The target is the FAD assembly factor SdhE from Alphaproteobacteria.

Target sequence: MDPRRKRLLFRANHMGMQETDLLLGGFANAFMADMSETLVDQFEALLKEGDNDLLNWITGKQEPPAALDNDLMKRLRAFKDNNLKP

Starting binder sequence: PSPTERKIYLLAKAANYYVNEDPKKGRKIAKEGAKVAKKAIKELKKKGIPAEKVEFMFRIFRYVERKKNQ

The predicted pose of the binder on its target:
């Protein structure tokens, strides 16, 4: 795994909230090595956002900005829905 | 966070870390985490304290427990 992906993996596992760090960290641990460069770019952009906003977007409590309503967001919601359902 | 909640959180982080690195170890940690989380959820609900955060961590343990070695 290249140095950029290793840094993003570390960041995803050290988010400011327990919920986002477990959700984003879990997603990154599972998929970072196999994501396209486009998906990695989208993931990096997402990590710049606030943790509470991220959680609201991924859970569907709030609509994401159009710029973040992308393929990465869709995959992240699917990961939550398919693997972390109640 | 309570000492129990922190223990559950640290178990969840460890389970997530091992899910692809050492799936047998990840599943073992997740089994322990699920046991601790289930007890904590029962106690919080008995006291009328919201348990949503611990329930989220319990779902992570179930996810890791069911992950295949492929």
């Amino acid at each position: 795994m290249d140095p950029r992906r290793k840094r993003l993996l570390f960041r995803a596992n050290h988010m400011g909230m327990q919920e986002t760090d477990l959700l984003l960290g879990g997603f990154a641990n599972a998929f970072m090595a196999d994501m396209s460069e486009t998906l990695v770019d989208q993931f990096e952009a997402l990590l710049k956002e606030g943790d509470n906003d991220l959680l609201n977007w991924i859970t569907g409590k709030q609509e994401p900005p159009a710029a973040l309503d992308n393929d990465l967001m869709k995959r992240l919601r699917a990961f939550k829905d398919n693997n972390l359902k109640p | 966070p309570s000492p129990t909640e922190r223990k559950i959180y640290l178990l969840a982080k460890a389970a997530n870390y091992y899910v692809n690195e050492d799936p047998k170890k990840g599943r073992k940690i997740a089994k322990e985490g699920a046991k601790v989380a289930k007890k904590a959820i029962k106690e919080l609900k008995k006291k009328g304290i919201p348990a949503e955060k611990v329930e989220f961590m319990f779902r992570i343990f179930r996810y890791v427990e069911r992950k295949k070695n492929q």

All structures and binding outcomes here are computed predictions, and none has been measured.

Q: Does combining Y9N, A12N, K13R and E32Y in the binder favour binding or disfavour it?

A: It disfavours predicted binding, so the starting design remains the reference, the best design so far, from which each mutant is made. In the reference, binder Tyr9 and Ala12 rest against target Leu22, while target Asp21 takes a hydrogen bond from Tyr9 and a salt bridge from binder Lys13. Binder Glu32 has no steady contact. The mutant cannot be placed reliably on the target, and no single mutation can be blamed.

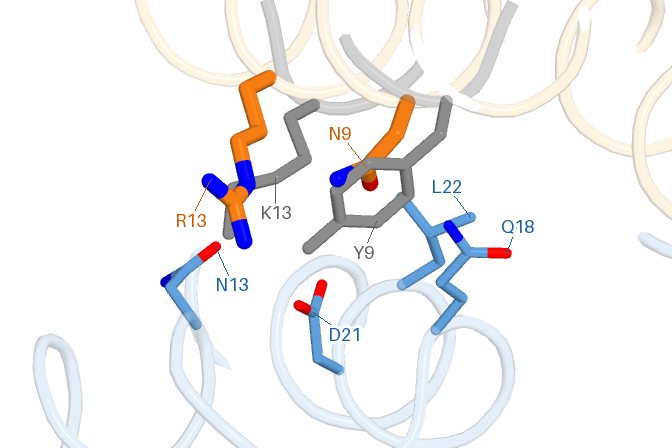
K13R and Y9N, overlaid on the reference pose, with old side chains gray, new ones orange, and target Asn13, Gln18, Asp21 and Leu22 blue. Here and below, any dashes link polar atoms that lie close in one sampled model; the text counts only contacts that most of the models share.

Q: What do E5Q and Y9T do to the strength of the complex?

A: They are predicted to weaken it. Binder Glu5 only grazes target Gln18, whereas Tyr9 lies against target Gln18, Asp21 and Leu22. Threonine may be too short to replace that ring, though the mutant's pose is uncertain.

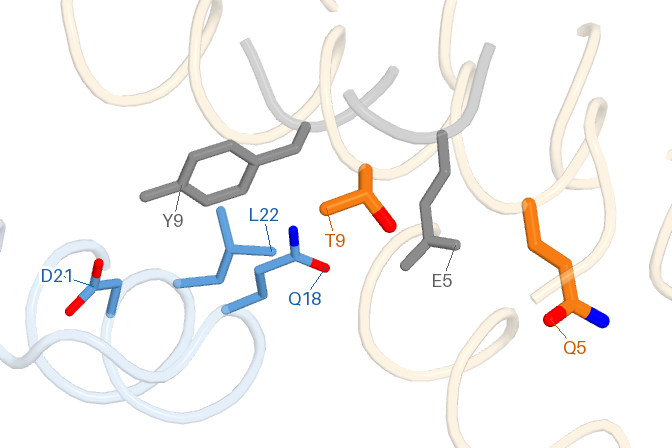
Y9T and E5Q beside target Gln18, Asp21 and Leu22.

Q: What consequence do K53L and I60L have for binding?

A: Predicted binding becomes weaker. In the binder's third helix, Lys53 leans on target Glu19, and Ile60 on target Leu22 and Leu84. Losing a positive charge near glutamate or reshaping a hydrophobic contact could each cost something, and no dependable pose emerges to separate them.

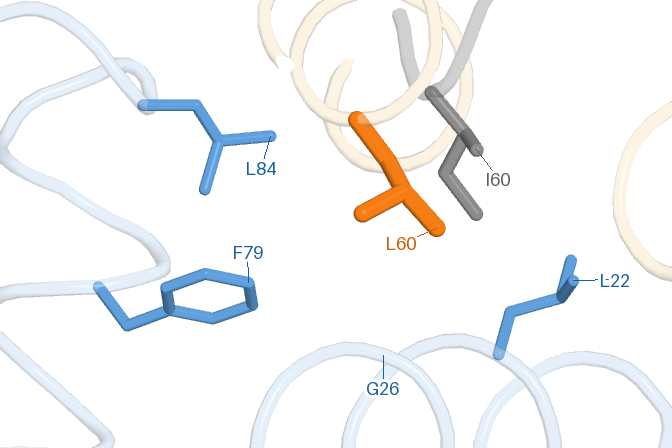
I60L among target Leu22, Gly26, Phe79 and Leu84.

Q: Does the mutant with E5K and A12Q gain or lose affinity?

A: It loses predicted affinity and has no well-defined pose. The methyl group of binder Ala12 sits directly against target Leu22, where a long, polar glutamine may fit poorly. The charge reversal at binder position 5 could also contribute.

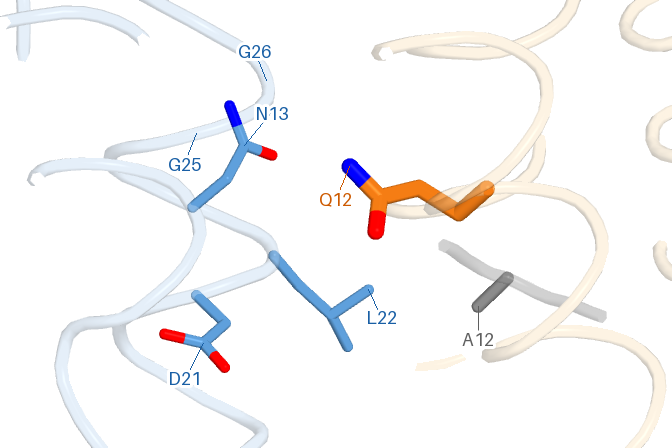
A12Q near target Asp21, Leu22 and Gly25.

Q: Does K13N favour binding or disfavour it?

A: It disfavours binding in the prediction. Binder Lys13 forms a salt bridge with target Asp21 and a hydrogen bond to the backbone of target Asn13. The mutant's placement is unclear, but a short, neutral asparagine cannot supply the charge pairing, which probably explains the loss.

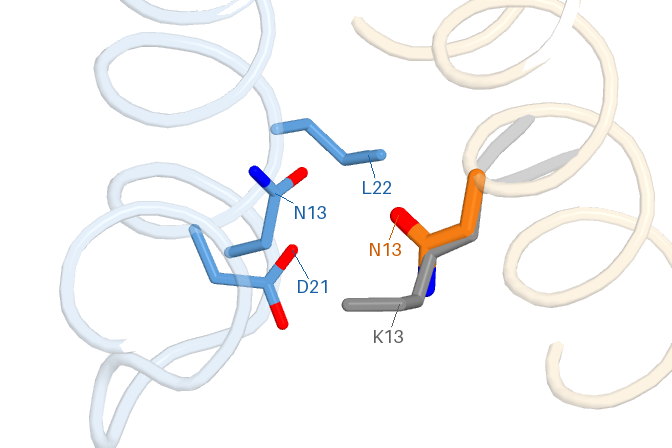
K13N, overlaid on the reference pose, with target Asn13, Asp21 and Leu22.

Q: What do M57F and I60F do to the strength of the complex?

A: They strengthen the modelled complex, and this mutant becomes the reference. Both positions keep their contact with target Leu22, while Phe57 adds target Gln18, and Phe60 retains target Leu84 and adds Gly26. Glycine leaves room on a helix surface, which a broad ring plausibly fills. Binder Asn16 also trades a hydrogen bond to the Leu22 backbone for bonds to target Asn13 and Asn29. The credit belongs to the pair.

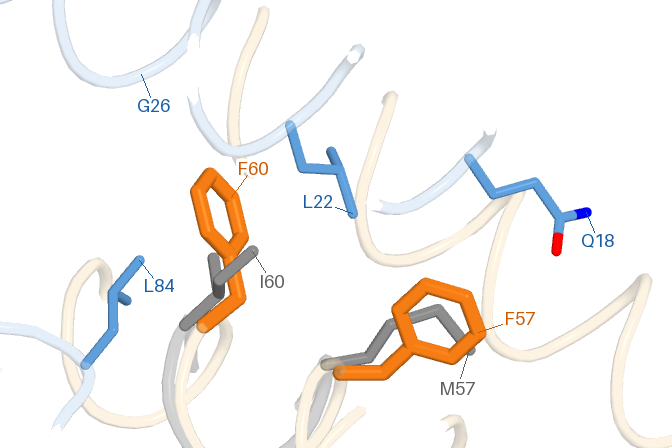
I60F and M57F with target Gln18, Leu22, Gly26 and Leu84.

Q: What consequence does A12S have for binding?

A: Predicted binding becomes much weaker, with no trustworthy pose. Serine adds only a hydroxyl where binder Ala12 meets target Leu22. The spot seems both tight and nonpolar, which would also fit the earlier asparagine and glutamine mutants.

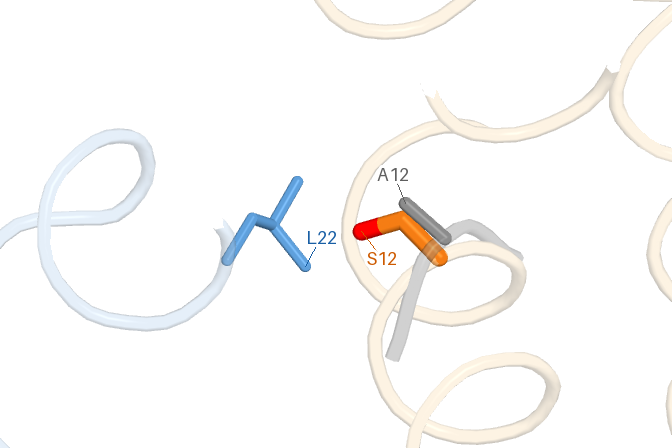
A12S beside target Leu22.

Q: Does the mutant with N16H, K53V, F57Y and Y63M gain or lose affinity?

A: It loses a great deal of predicted affinity. In the reference, binder Asn16 hydrogen-bonds to target Asn13 and Asn29, binder Lys53 and Phe57 both touch target Gln18, and binder Tyr63 covers target Phe79, Asn83 and Leu84. With all these altered and the pose unresolved, the cause stays open.

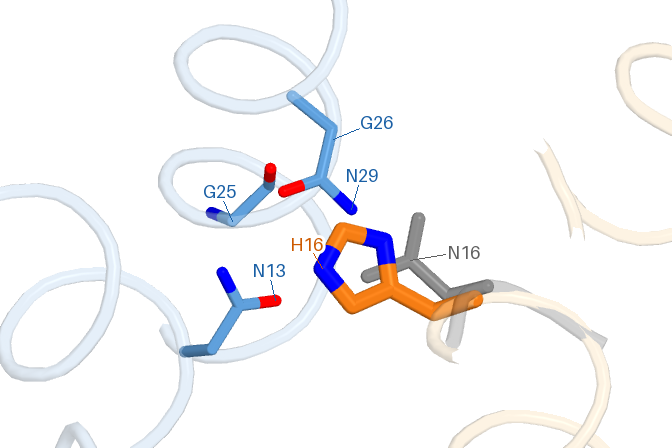
N16H, overlaid on the reference pose, with target Asn13, Gly25, Gly26 and Asn29.

Q: Do Y9W, K53E, F57L and R59E favour binding or disfavour it?

A: They strongly disfavour predicted binding. K53E brings a negative charge near target Glu19, and Y9W removes the hydroxyl suited to bonding with target Asp21. The binder also gives up the Phe57 ring and Arg59, which lies along target Leu84, Lys85 and Pro86. Any of these might matter, as the mutant has no reliable placement.

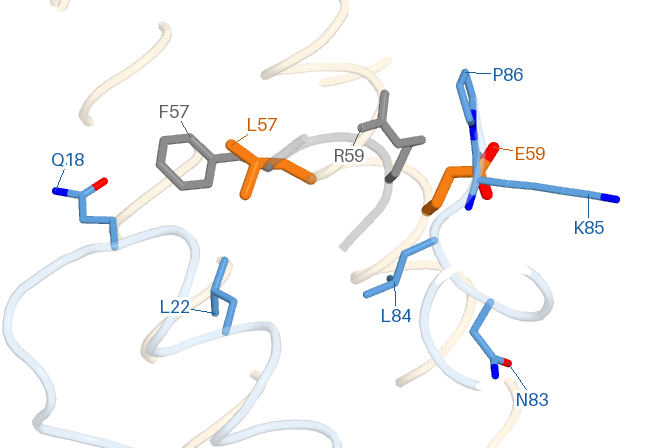
R59E and F57L with target Gln18, Leu22, Leu84, Lys85 and Pro86.

Q: What do Y9T, A12L, K13F and F57L do to the strength of the complex?

A: They are predicted to weaken it greatly, leaving its geometry uncertain. Target Asp21 loses its binder partners Tyr9 and Lys13. Beside target Leu22, binder position 12 grows and position 57 loses its ring, so polar bonding and packing may both suffer.

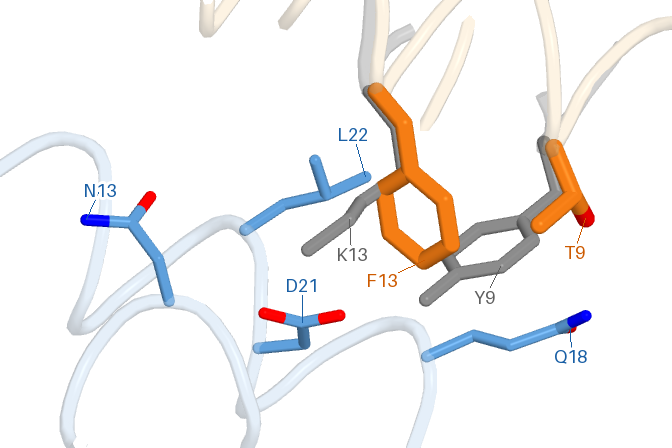
K13F and Y9T, overlaid on the reference pose, with target Asn13, Gln18, Asp21 and Leu22.

Q: What consequence do N16Y, K53L, F56L and Y63M have for binding?

A: Computed binding becomes far weaker, and no clear pose emerges. Binder Phe56 normally spans target Glu19, Leu22 and Leu84. Removing its ring and that of Tyr63 probably thins the packing, while the hydrogen-bonding side chains of binder Asn16 and Lys53 are replaced too.

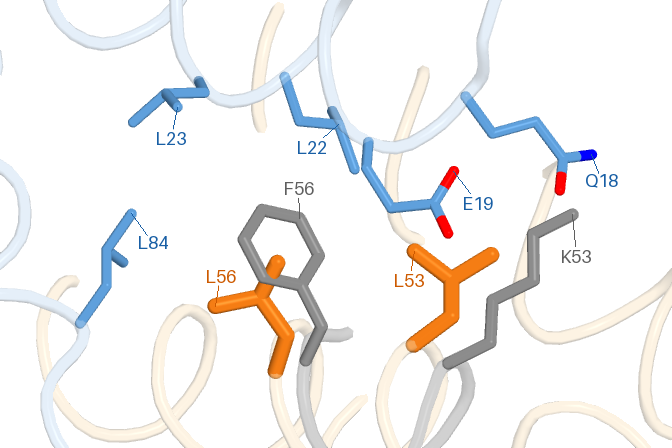
F56L and K53L, overlaid on the reference pose, with target Gln18, Glu19, Leu22 and Leu84.

Q: Does the mutant with K13R, A14L, E21I and K53R gain or lose affinity?

A: It is predicted to lose affinity heavily. Arginine preserves the charge of binder Lys13 and Lys53, but its bulkier tip may not suit target Asp21 and Gln18. Binder Ala14 and Glu21 have no steady target contact, though changing them could disturb the fold. The pose is too uncertain to decide.

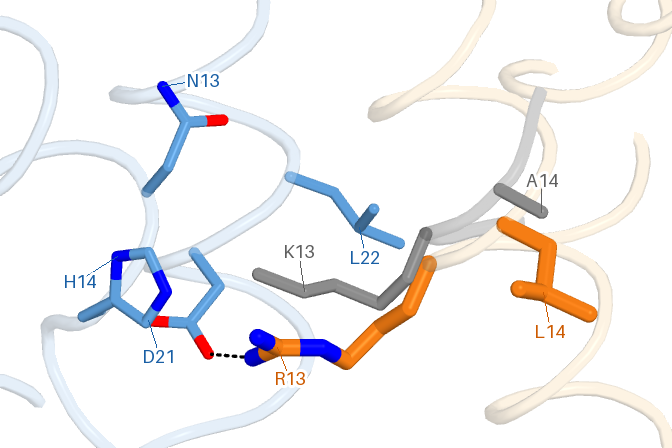
K13R and A14L near target Asn13, His14, Asp21 and Leu22.

Q: Do E32Y, I49L, K67R and N69S favour binding or disfavour it?

A: They favour predicted binding, and all four pass into the reference. Binder Arg67 settles against target Ala30, which lysine only brushed, while binder Arg66 loses a hydrogen bond to the backbone of target Asn83. The other mutated positions make no steady target contact, so the gain has no clear owner.

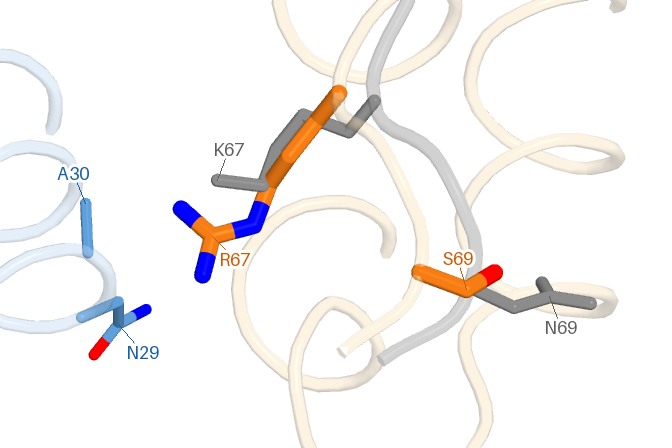
K67R and N69S with target Asn29 and Ala30.

Q: What does F61L do to the strength of the complex?

A: It strengthens the predicted complex and is carried forward. Neither side chain at binder position 61 steadily touches the target, yet binder Tyr9 gains packing against target Asp21, and binder Lys53 against target Gln18. An adjustment within the binder may let its helices sit better.

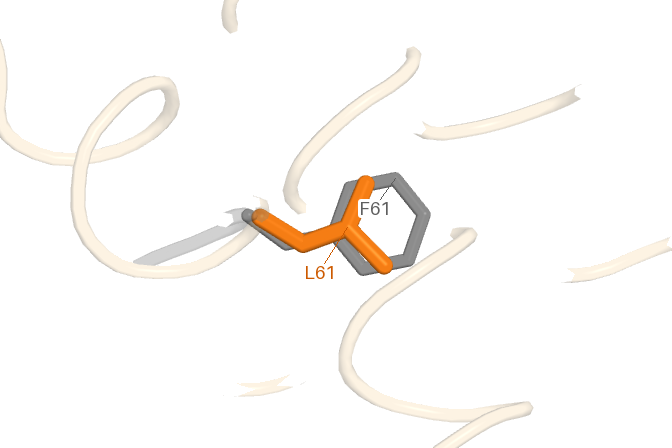
F61L, with no target residue close enough to draw.

Q: What consequence do K28E and I41V have for binding?

A: Predicted binding becomes stronger, making this the new reference. Both positions lie in the binder's second helix, without steady target contact before or after. The contacts do not explain this gain.

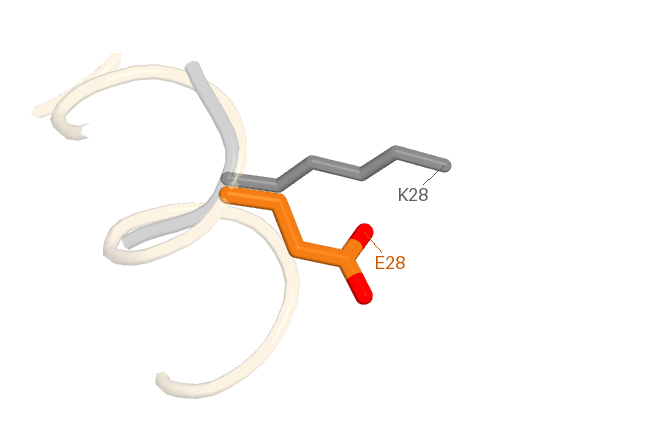
K28E, with no target residue close enough to draw.

Q: Does the Y63I mutant gain or lose affinity?

A: It loses much of its predicted affinity. Binder Ile63 still touches target Phe79 but exchanges target Asn83 and Leu84 for Lys80 and Asn82, and the pose shifts. Despite some new contacts elsewhere, binder Phe56 leaves target Leu22, and binder Asn16 loses hydrogen bonds to target Asn13 and Asn29. The tyrosine appears to help position the whole binder.

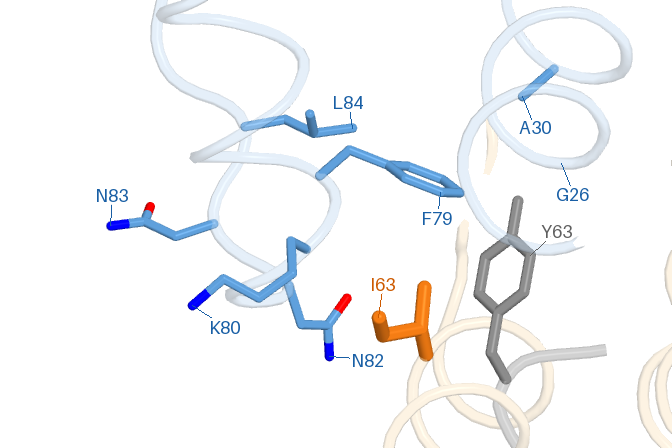
Y63I among target Phe79, Lys80, Asn82, Asn83 and Leu84.

Q: Does Y63R favour binding or disfavour it?

A: It sharply disfavours modelled binding. Binder Arg63 touches target Asn82 and Asn83 but misses the hydrophobic Phe79 and Leu84, and binder Arg62 loses its hydrogen bond to the backbone of target Lys85. As with isoleucine, the missing aromatic ring is a likely cause.

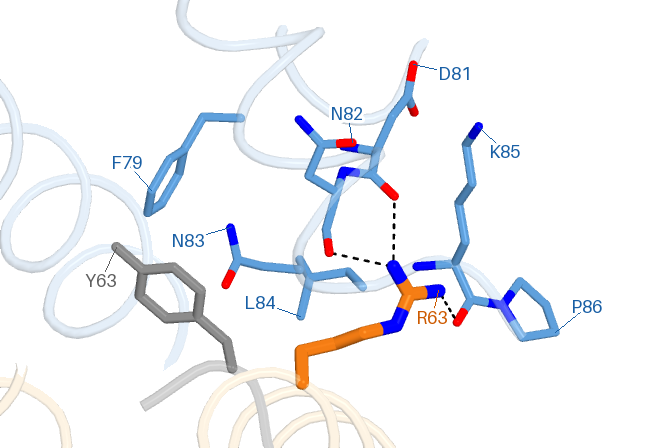
Y63R with target Phe79, Asn82, Asn83, Leu84 and Lys85.

Q: What do K13T, K53N, F56N and Y63H do to the strength of the complex?

A: They are expected to weaken it severely, and no convincing pose is found. The lysine that pairs with target Asp21 is gone, and smaller, more polar residues replace binder Phe56 and Tyr63 around target Leu84. Several losses probably add up.

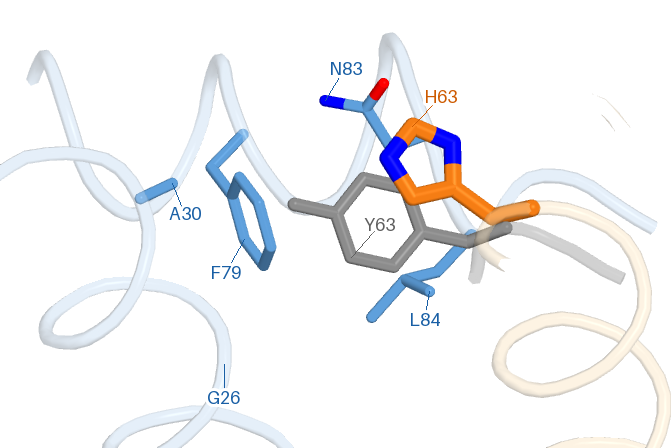
Y63H, overlaid on the reference pose, with target Phe79, Asn83 and Leu84.

Q: What consequence does F56Y have for binding?

A: Predicted binding becomes weaker. Binder Tyr56 gains a hydrogen bond to the backbone of target Glu19, but both it and binder Tyr63 lose touch with target Leu84. Binder Arg62 also releases the backbone of target Lys85. The new bond apparently does not repay those losses.

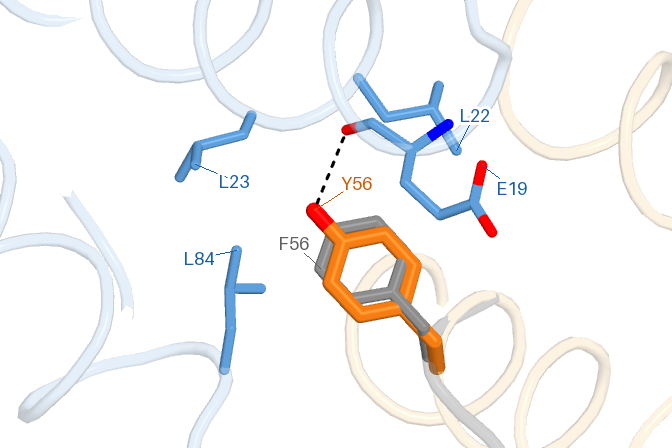
F56Y with target Glu19, Leu22, Leu23 and Leu84.

The best design overall carries K28E, E32Y, I41V, I49L, M57F, I60F, F61L, K67R and N69S. It is predicted to bind far better than the start, with a confidently modelled interface.

Final binder sequence: PSPTERKIYLLAKAANYYVNEDPKKGREIAKYGAKVAKKAVKELKKKGLPAEKVEFFFRFLRYVERRKSQ

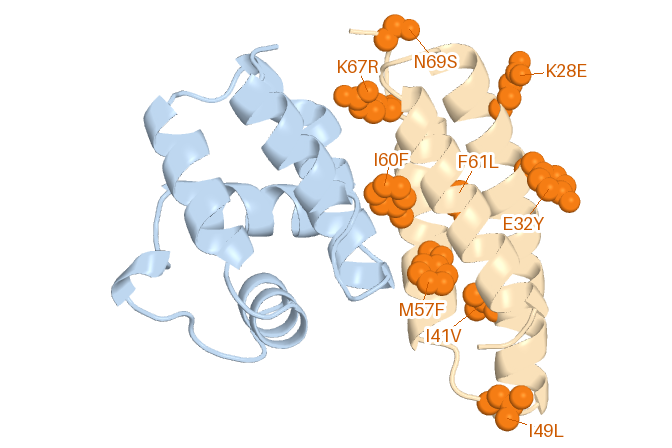
The final complex, with the target pale blue, the binder pale orange, and side chains that differ from the start as orange spheres.

For this target, the predictions favour aromatic packing around its Leu22 and Leu84. The binder's third helix supplies phenylalanines at 56, 57 and 60, the latter two supported as a pair, and a tyrosine at 63 that also reaches target Phe79. From the first helix, a small, nonpolar Ala12 meets Leu22.

Polar contacts surround this patch in the favoured models. Binder Tyr9 and a positively charged Lys13 engage target Asp21, binder Asn16 bonds to target Asn13 and Asn29, binder Lys53 meets target Gln18 and Glu19, and binder Arg59 and Arg62 hold the target backbone at Leu84 and Lys85. Among these binder residues, only Lys13 is tested alone.

The predictions argue against a larger or polar residue at binder position 12, losing the lysine at 13, adding a hydroxyl at 56, or replacing the tyrosine at 63. They favour keeping those contacts while also exploring positions away from the interface, where a mutation such as F61L can improve computed binding.